The most distinctive feature of this site is a tryptophan in a loop, with lysines and arginines clustered on the helices nearby. Any binder that lands here has to deal with both an aromatic surface and a lot of positive charge. The target is a papain-like cysteine peptidase from Bacilli, and the chain shown may be only one domain of it. The binder is a 66-residue, three-helix minibinder. Nothing here was measured at the bench: the structures and the outcomes are all computed.

Target sequence: MNKYKNVISLGFFCSTALELKKIGLRDSSGPFDWIISDFKGIIDCIDNGFEDILKYGNMSQYKETPNYYVDTIYNFHFYHDFSRYDALSDQLPNVKDKYVRRIKRFYEKIKEPTLFIRYIKNQEEIIYIENNYEGIMSIIKKYNESNDLILISNDNIISNSLHTFRVQKDEGDSVARNFLDKNIELKNFLCSDIYDKDKRSANLQVNDKNKQFQSYLGKFFSKIKRKLKSPYVHNSTWKETM

Starting binder: DEDELREEIASVRDRFENGELSAEEAAAQLDRLLNEAQKSEGFSFGVIDDIYFALDHVEEEAEAQQ

A model of the two together, with the target as the first chain:
Amino acid sequence: MNKYKNVISLGFFCSTALELKKIGLRDSSGPFDWIISDFKGIIDCIDNGFEDILKYGNMSQYKETPNYYVDTIYNFHFYHDFSRYDALSDQLPNVKDKYVRRIKRFYEKIKEPTLFIRYIKNQEEIIYIENNYEGIMSIIKKYNESNDLILISNDNIISNSLHTFRVQKDEGDSVARNFLDKNIELKNFLCSDIYDKDKRSANLQVNDKNKQFQSYLGKFFSKIKRKLKSPYVHNSTWKETM
Amino acid sequence: DEDELREEIASVRDRFENGELSAEEAAAQLDRLLNEAQKSEGFSFGVIDDIYFALDHVEEEAEAQQ
């Protein structure tokens, strides 16, 4: 019998979800996987049932950056989901439909024993958690008494009362992108029998099937004369929010 | 070049959305781009993230269409 049915990223950024995928703990995108977030916003959002998420009137463009929008209710930064070539109002319904599916799946999962993982954004965030720990845990355990939270932090973040799995930032960066390589205790814990081995193997097999498919079709379509600019925002833009 | 790779990623996503590529074809092309980008030391983690996002997008949309 495994301790957790699910392991779910609470951010603060996409590498938390990607590291879980690498070791077979993630079977689908969650609602927090592809955003930049503050933990207070995450906790408020979960407690509020994602009320008012992705409403047009609550979406604001971030600092004139194309395709970078902020949900001002929860301060969630959406920098992957939106294209620069379409108006926000035209693309928002499809993006919201995607998130509605993720949110439904999220609440189904957290009713079963779930390990939540948060990569701590900055010192202000660890202080928030210290001051609000009992309330945070009450919200998390509301959905199942067996739900737990673990924290990952850069080496320079200091806490007197909270345990964190400490990681050294990548050289020239503000985060440790491949953080499982930076903390062997964390990696061993997440790779242990806390999670069903058959589910882990199935999740890893899906990743391998994608790598096994090969196609020569890309060369057939390379004759396009005019190139469009990428619709995506450079990830370095969100780092100024740290 | 990183701008060229981002354009290729966007092209694969557009062709998938337009029905020109199946989910399997799009995933295979994105996996090839991911493998090539990971072998190079010149690409930012941002473009690697964009490829992973596109892979998840393709998989999620294919499941929603079933």

The tryptophan is target W34, and the basic cluster includes target K98, R101, R102 and R105. In the starting model, binder helix 3 did most of the work there: F53 packed on W34, D56 paired with target K21 and R26, and E60 and E61 faced the arginines. Helices 1 and 2 covered a second patch around target F213, F221, L228 and P231. Each mutant below was compared with the template, meaning the best design up to that point.

The first mutant was F45N/F53H, both on helix 3. F45 had packed on target R177, and F53 on target W34, H80 and D81. The pair was inferior by the score, and the template stayed. The model no longer gave a binding pose it could trust, so there are no new contacts to read. A plausible reason is lost aromatic packing, but the two swaps can't be separated here.

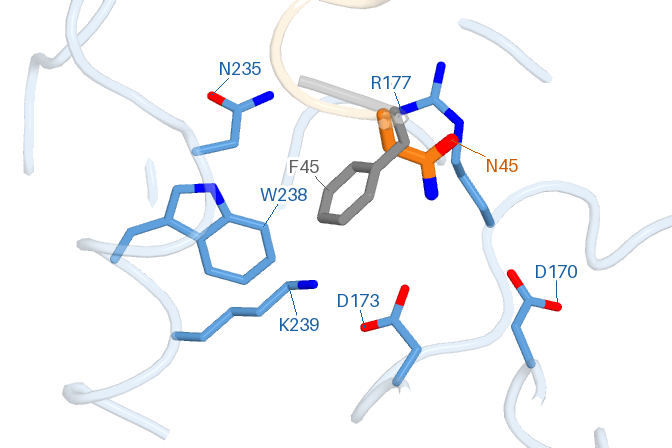
F45N, with the old side chain in gray, the new one in orange and target residues including R177, N235 and W238 in blue, laid onto the earlier design's pose. In every panel, a dashed line is a polar contact in that particular model; only those that persist from model to model count as bonds in the text.

Next came E7D on helix 1, where E7 had packed on target L228. Predicted affinity was essentially unchanged, and the template was kept. D7 still packed on L228, A10 picked up target S230, and D31 lost its packing on target N210. The shorter acid probably kept enough of the old contact to make little difference.

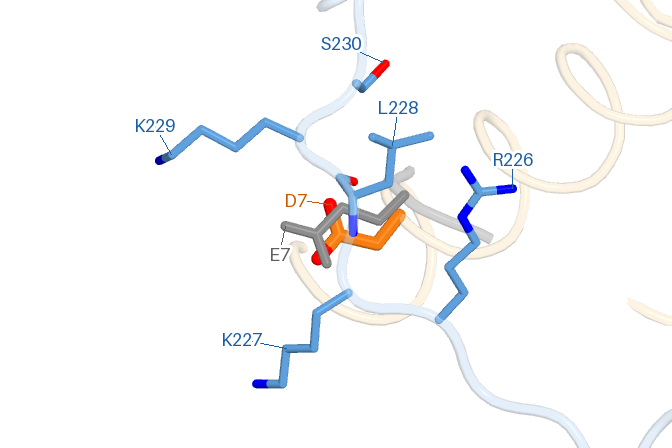
E7D beside target R226, K227, L228, K229 and S230.

A64Y sat near the end of helix 3, where A64 had packed on target R101. This swap was computed to be neutral, so the template didn't change. Y64 still packed on R101, while D31 again lost N210. An uncharged ring next to an arginine is reasonable chemistry, which may be why the extra bulk was tolerated.

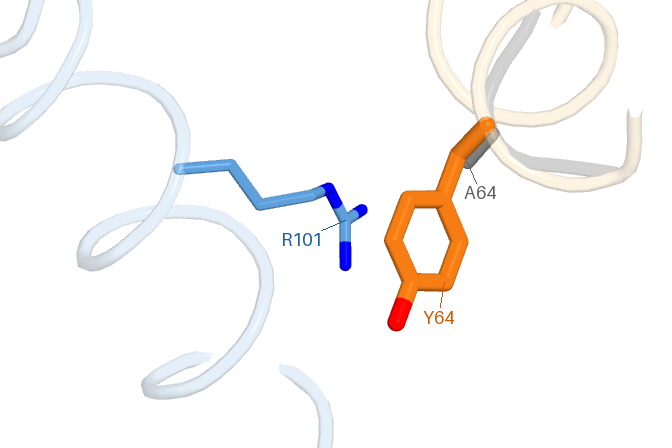
A64Y beside target R101.

E24D was a single swap on helix 2, where E24 had packed on target F213. It was computed to be strongly unfavorable, and the template stayed. The model lost its confident pose. Aspartate keeps the charge but is one carbon shorter, so reduced reach toward F213 is the likeliest reason, though that seems a small change for so large a drop.

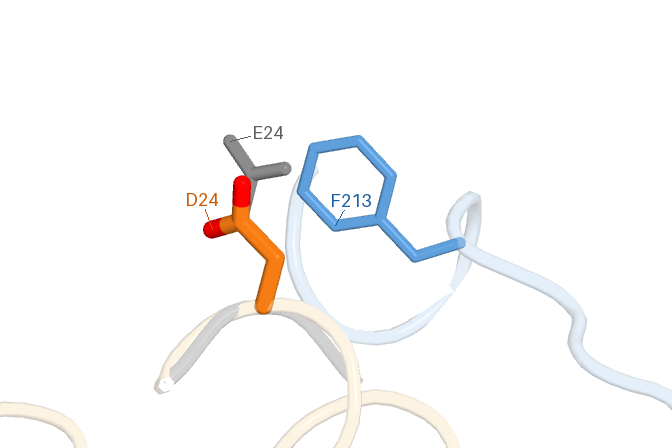
E24D beside target F213, laid onto the earlier design's pose.

F45K/Y52H changed two helix 3 aromatics: F45 had packed on target R177 and Y52 on target L18. Predicted affinity decreased sharply, and the template was retained. Neither new residue had a reliable placement. Lysine would bring positive charge toward R177, which probably hurt, but the share belonging to Y52H is unknown.

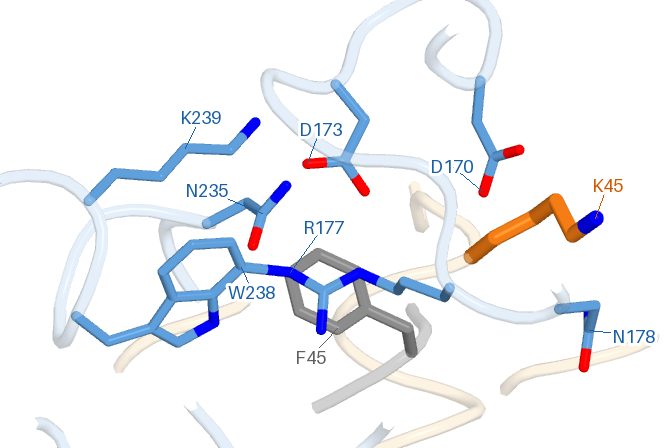
F45K beside target residues including D170, D173, R177 and N235.

In R15K/F45Y, the helix 1 residue R15 had packed on target F221, and F45 on target R177. The mutant scored level with the template, which was kept. Y45 still packed on R177, while K15 sat close to target R226, a like charge. A10 gained S230, and binder E59 formed a salt bridge with target K21. Tyrosine preserves the aromatic ring, which probably helped position 45 hold its contact.

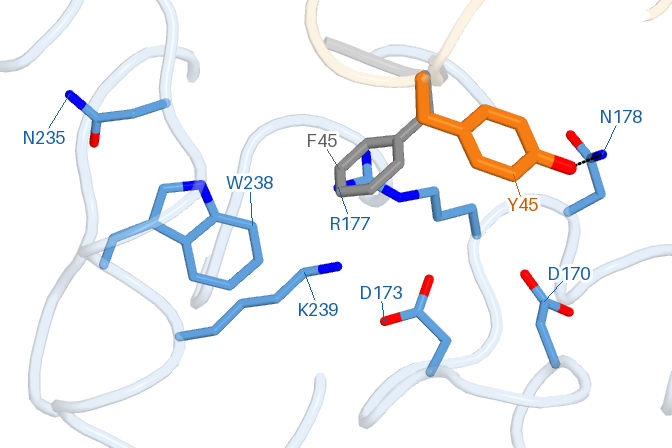
F45Y beside target residues including R177, N178, N235 and W238.

A64K returned to the alanine that packed on target R101. It was computed to be unfavorable, and the template stayed. No dependable pose came out. Placing a lysine next to an arginine invites charge repulsion, a problem the neutral tyrosine at the same position didn't have.

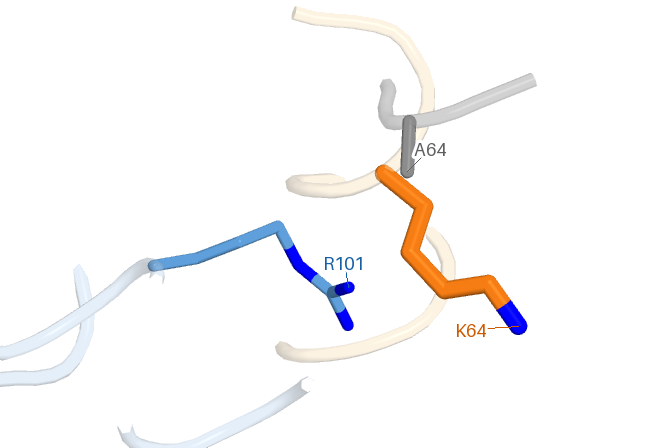
A64K beside target R101.

F45Q/D50S paired the residue packed on target R177 with D50, which had only marginal contact with target H80 and Y232. The mutant was far inferior by the score, so the template carried on. The predicted pose was unreliable at both positions. Losing the phenylalanine ring may have contributed, but the contacts don't show which swap did the damage.

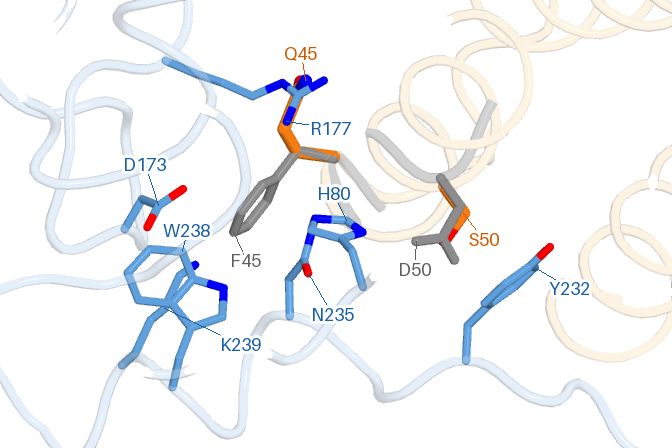
F45Q and D50S beside target residues including H80, R177, Y232 and N235, laid onto the earlier design's pose.

A10R/F53H joined a helix 1 swap to a helix 3 swap. A10 had packed on target P231, and F53 on target W34, H80 and D81. Predicted affinity decreased, and the template was unchanged. Again the model gave no trustworthy placement. Histidine is smaller and more polar than phenylalanine, a poorer match for packing on W34, but the bulky, charged R10 could also be to blame.

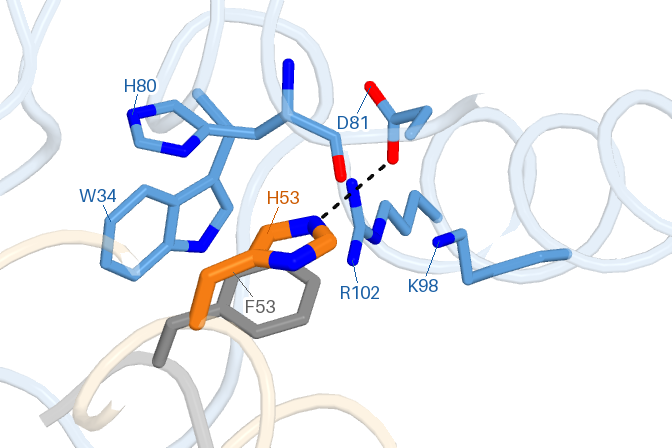
F53H beside target W34, H80, D81, K98 and R102.

F53A tested that aromatic position alone, removing the ring that packed on target W34, H80 and D81. The swap was computed to be unfavorable, and the template stayed. The confident pose disappeared here too. With no second edit involved, this is the cleanest sign that the position needs a large side chain: alanine is simply too small to fill the same space.

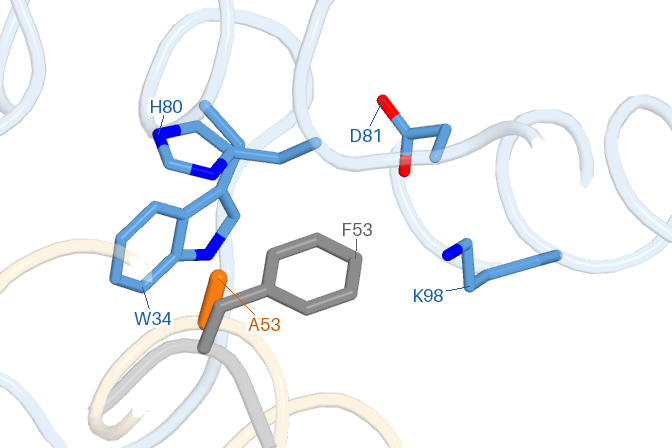
F53A beside target W34, H80, D81 and K98.

R15Q/F53H combined the helix 1 residue packed on target F221 with the same F53 position. It was inferior by the score, so the template held. Neither residue could be placed with confidence. Weaker packing by H53 fits the F53A result, though Q15 may have added to the loss.

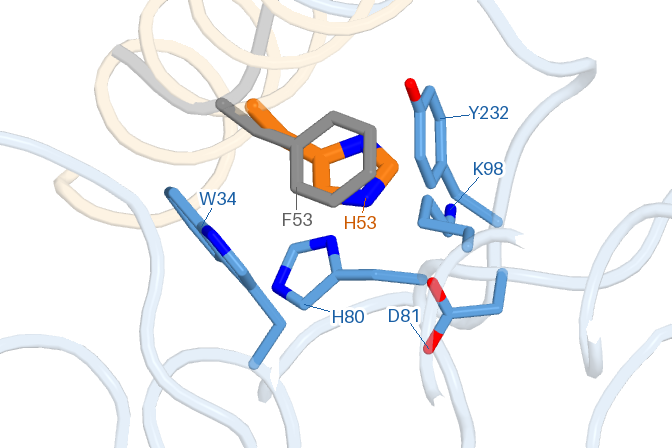
F53H beside target W34, H80, D81, K98 and Y232.

R15F was a single swap at the residue packed on target F221. Predicted affinity stayed about level, and the template was kept. F15 packed on F221, I224 and R226. Elsewhere, D14 reached target L228, L21 reached F221 and D31 hydrogen-bonded to N210, while A10 lost P231. Phenylalanine suits a greasy neighbor like F221, yet the longer contact list brought no clear predicted gain.

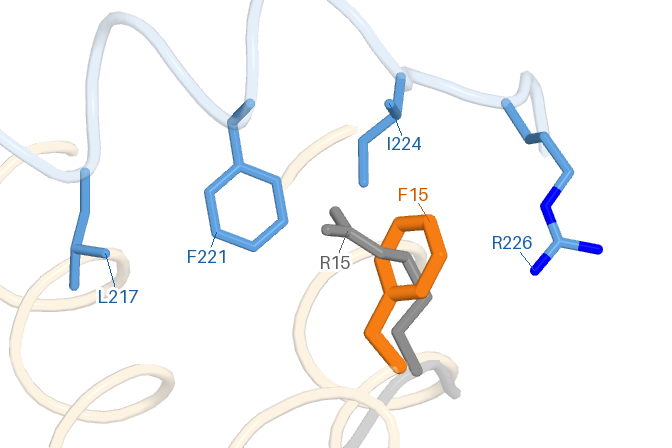
R15F beside target L217, F221, I224 and R226.

E24F/D49L altered helices 2 and 3. E24 had packed on target F213; D49 had packed on target C14, paired with R177 and hydrogen-bonded to N235. The mutant was computed to be strongly unfavorable, leaving the template in place. The pose fell apart in the model. Leucine can't form a salt bridge with R177, a likely part of the cost, but E24F may have contributed as well.

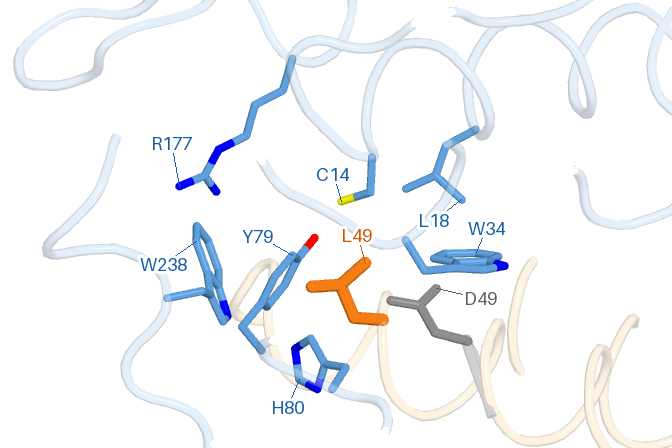
D49L beside target residues including C14, L18, W34 and R177.

H57D/E60D worked on the helix 3 face near the basic cluster. H57 had made only slight contact with target K98; E60 had packed on K98 and R102 and formed salt bridges with R102 and R105. This mutant was far superior by the score and became the new template. D57 formed salt bridges with K98 and R102, and D60 kept those to R102 and R105. D56 also packed on target S29, and binder E63 paired with R105. Extra negative charge facing a basic patch is the natural explanation, though the two swaps weren't tested apart.

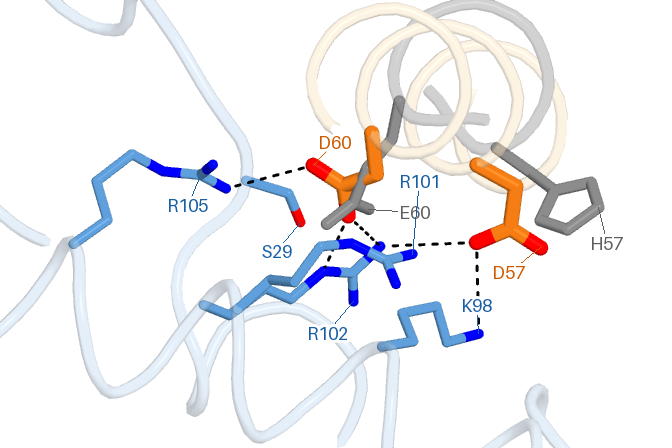
H57D and E60D beside target S29, K98, R101, R102 and R105.

On that new template, E8M/D60H changed E8, which had no steady contact with the target, and D60, which paired with target R102 and R105. Predicted affinity decreased sharply, so the template with D57 and D60 stayed. The confident pose was gone. Histidine lacks aspartate's negative charge, so losing the arginine pairing probably mattered, with E8M's share unresolved.

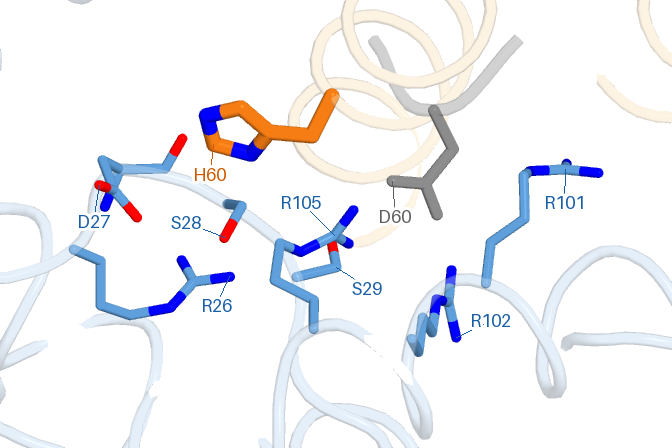
D60H beside target residues including R26, S29, R101, R102 and R105.

F45N came back, this time alone and on the D57/D60 template, where F45 packed on target R177. The swap was computed to be favorable, and N45 was carried forward. N45 still packed on R177, and the backbone of D31 gained a hydrogen bond to target Q214. A small polar residue can sit well beside an arginine, but these contacts only partly explain the gain. N45 had failed alongside F53H, so its effect may depend on its partners.

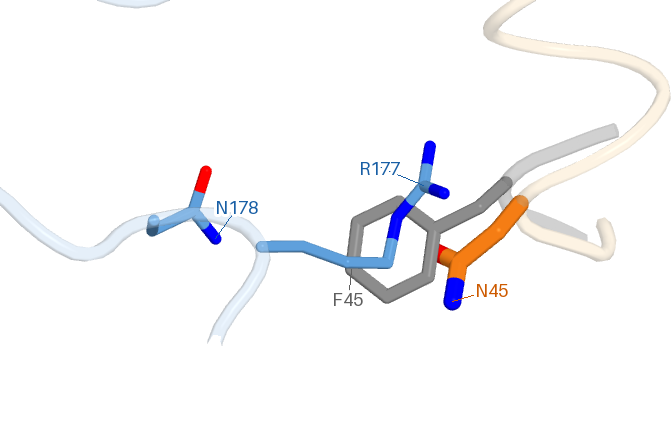
F45N beside target R177 and N178.

The last mutant was D56E on the N45 template. D56 had formed salt bridges with target K21 and R26 and hydrogen bonds to S29 and W34, packing on the latter two. The swap was computed to be strongly unfavorable, and the template stayed. The binder adopted a different pose: E56 paired with K98 and R102, hydrogen-bonded to H80 and still packed on W34, but sat near target D81, a like charge. The extra carbon probably doesn't fit the pocket D56 had used.

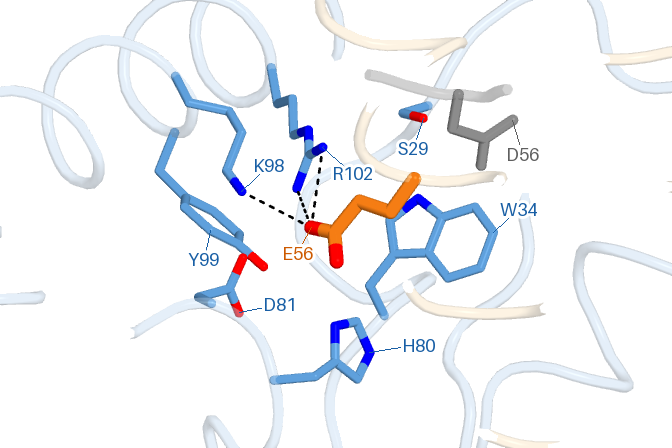
D56E beside target residues including S29, W34, H80, D81, K98 and R102.

The overall best was therefore the starting binder with F45N, H57D and E60D, computed to be far superior to the start, with a confident predicted interface.

Final binder: DEDELREEIASVRDRFENGELSAEEAAAQLDRLLNEAQKSEGFSNGVIDDIYFALDDVEDEAEAQQ

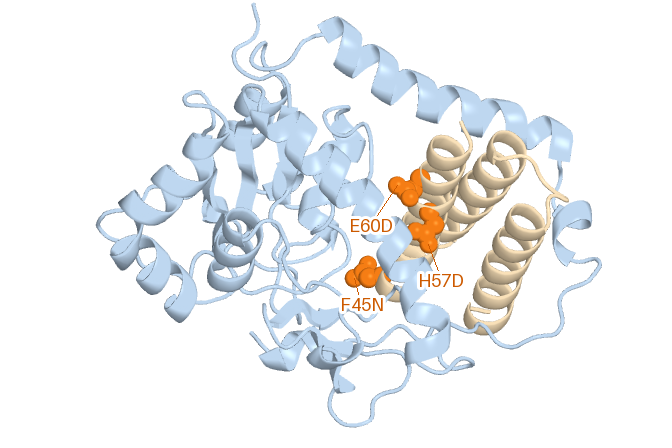
The whole final complex, with the target in pale blue, the binder in pale orange and the side chains that differ from the start as orange spheres.

So what does this target want from a binder? The predictions favor a third helix that combines one well-placed aromatic with a row of acids. F53 should stay large and aromatic against target W34, H80 and D81: alanine lost out by itself, and histidine did so in every pairing tried. D56 should stay aspartate, since even glutamate shifted the pose. Aspartates at 57 and 60 are favored against target K98, R102 and R105, though their benefit was seen only as a pair. D49 is probably worth keeping for its salt bridge with target R177, but its one replacement came with another swap.

Position 45 is subtler. Asparagine was favored on the later template and tyrosine was tolerated alongside R15K, while lysine and glutamine appeared only in losing pairs. On helix 2, keep E24 near target F213, because shortening it alone was costly in the model. Helix 1 looks more forgiving: E7D and R15F changed little. At position 64, alanine or tyrosine is acceptable beside target R101, but lysine is not favored. The general warning is to avoid adding positive charge near this target's arginines, and not to assume that aspartate and glutamate are interchangeable.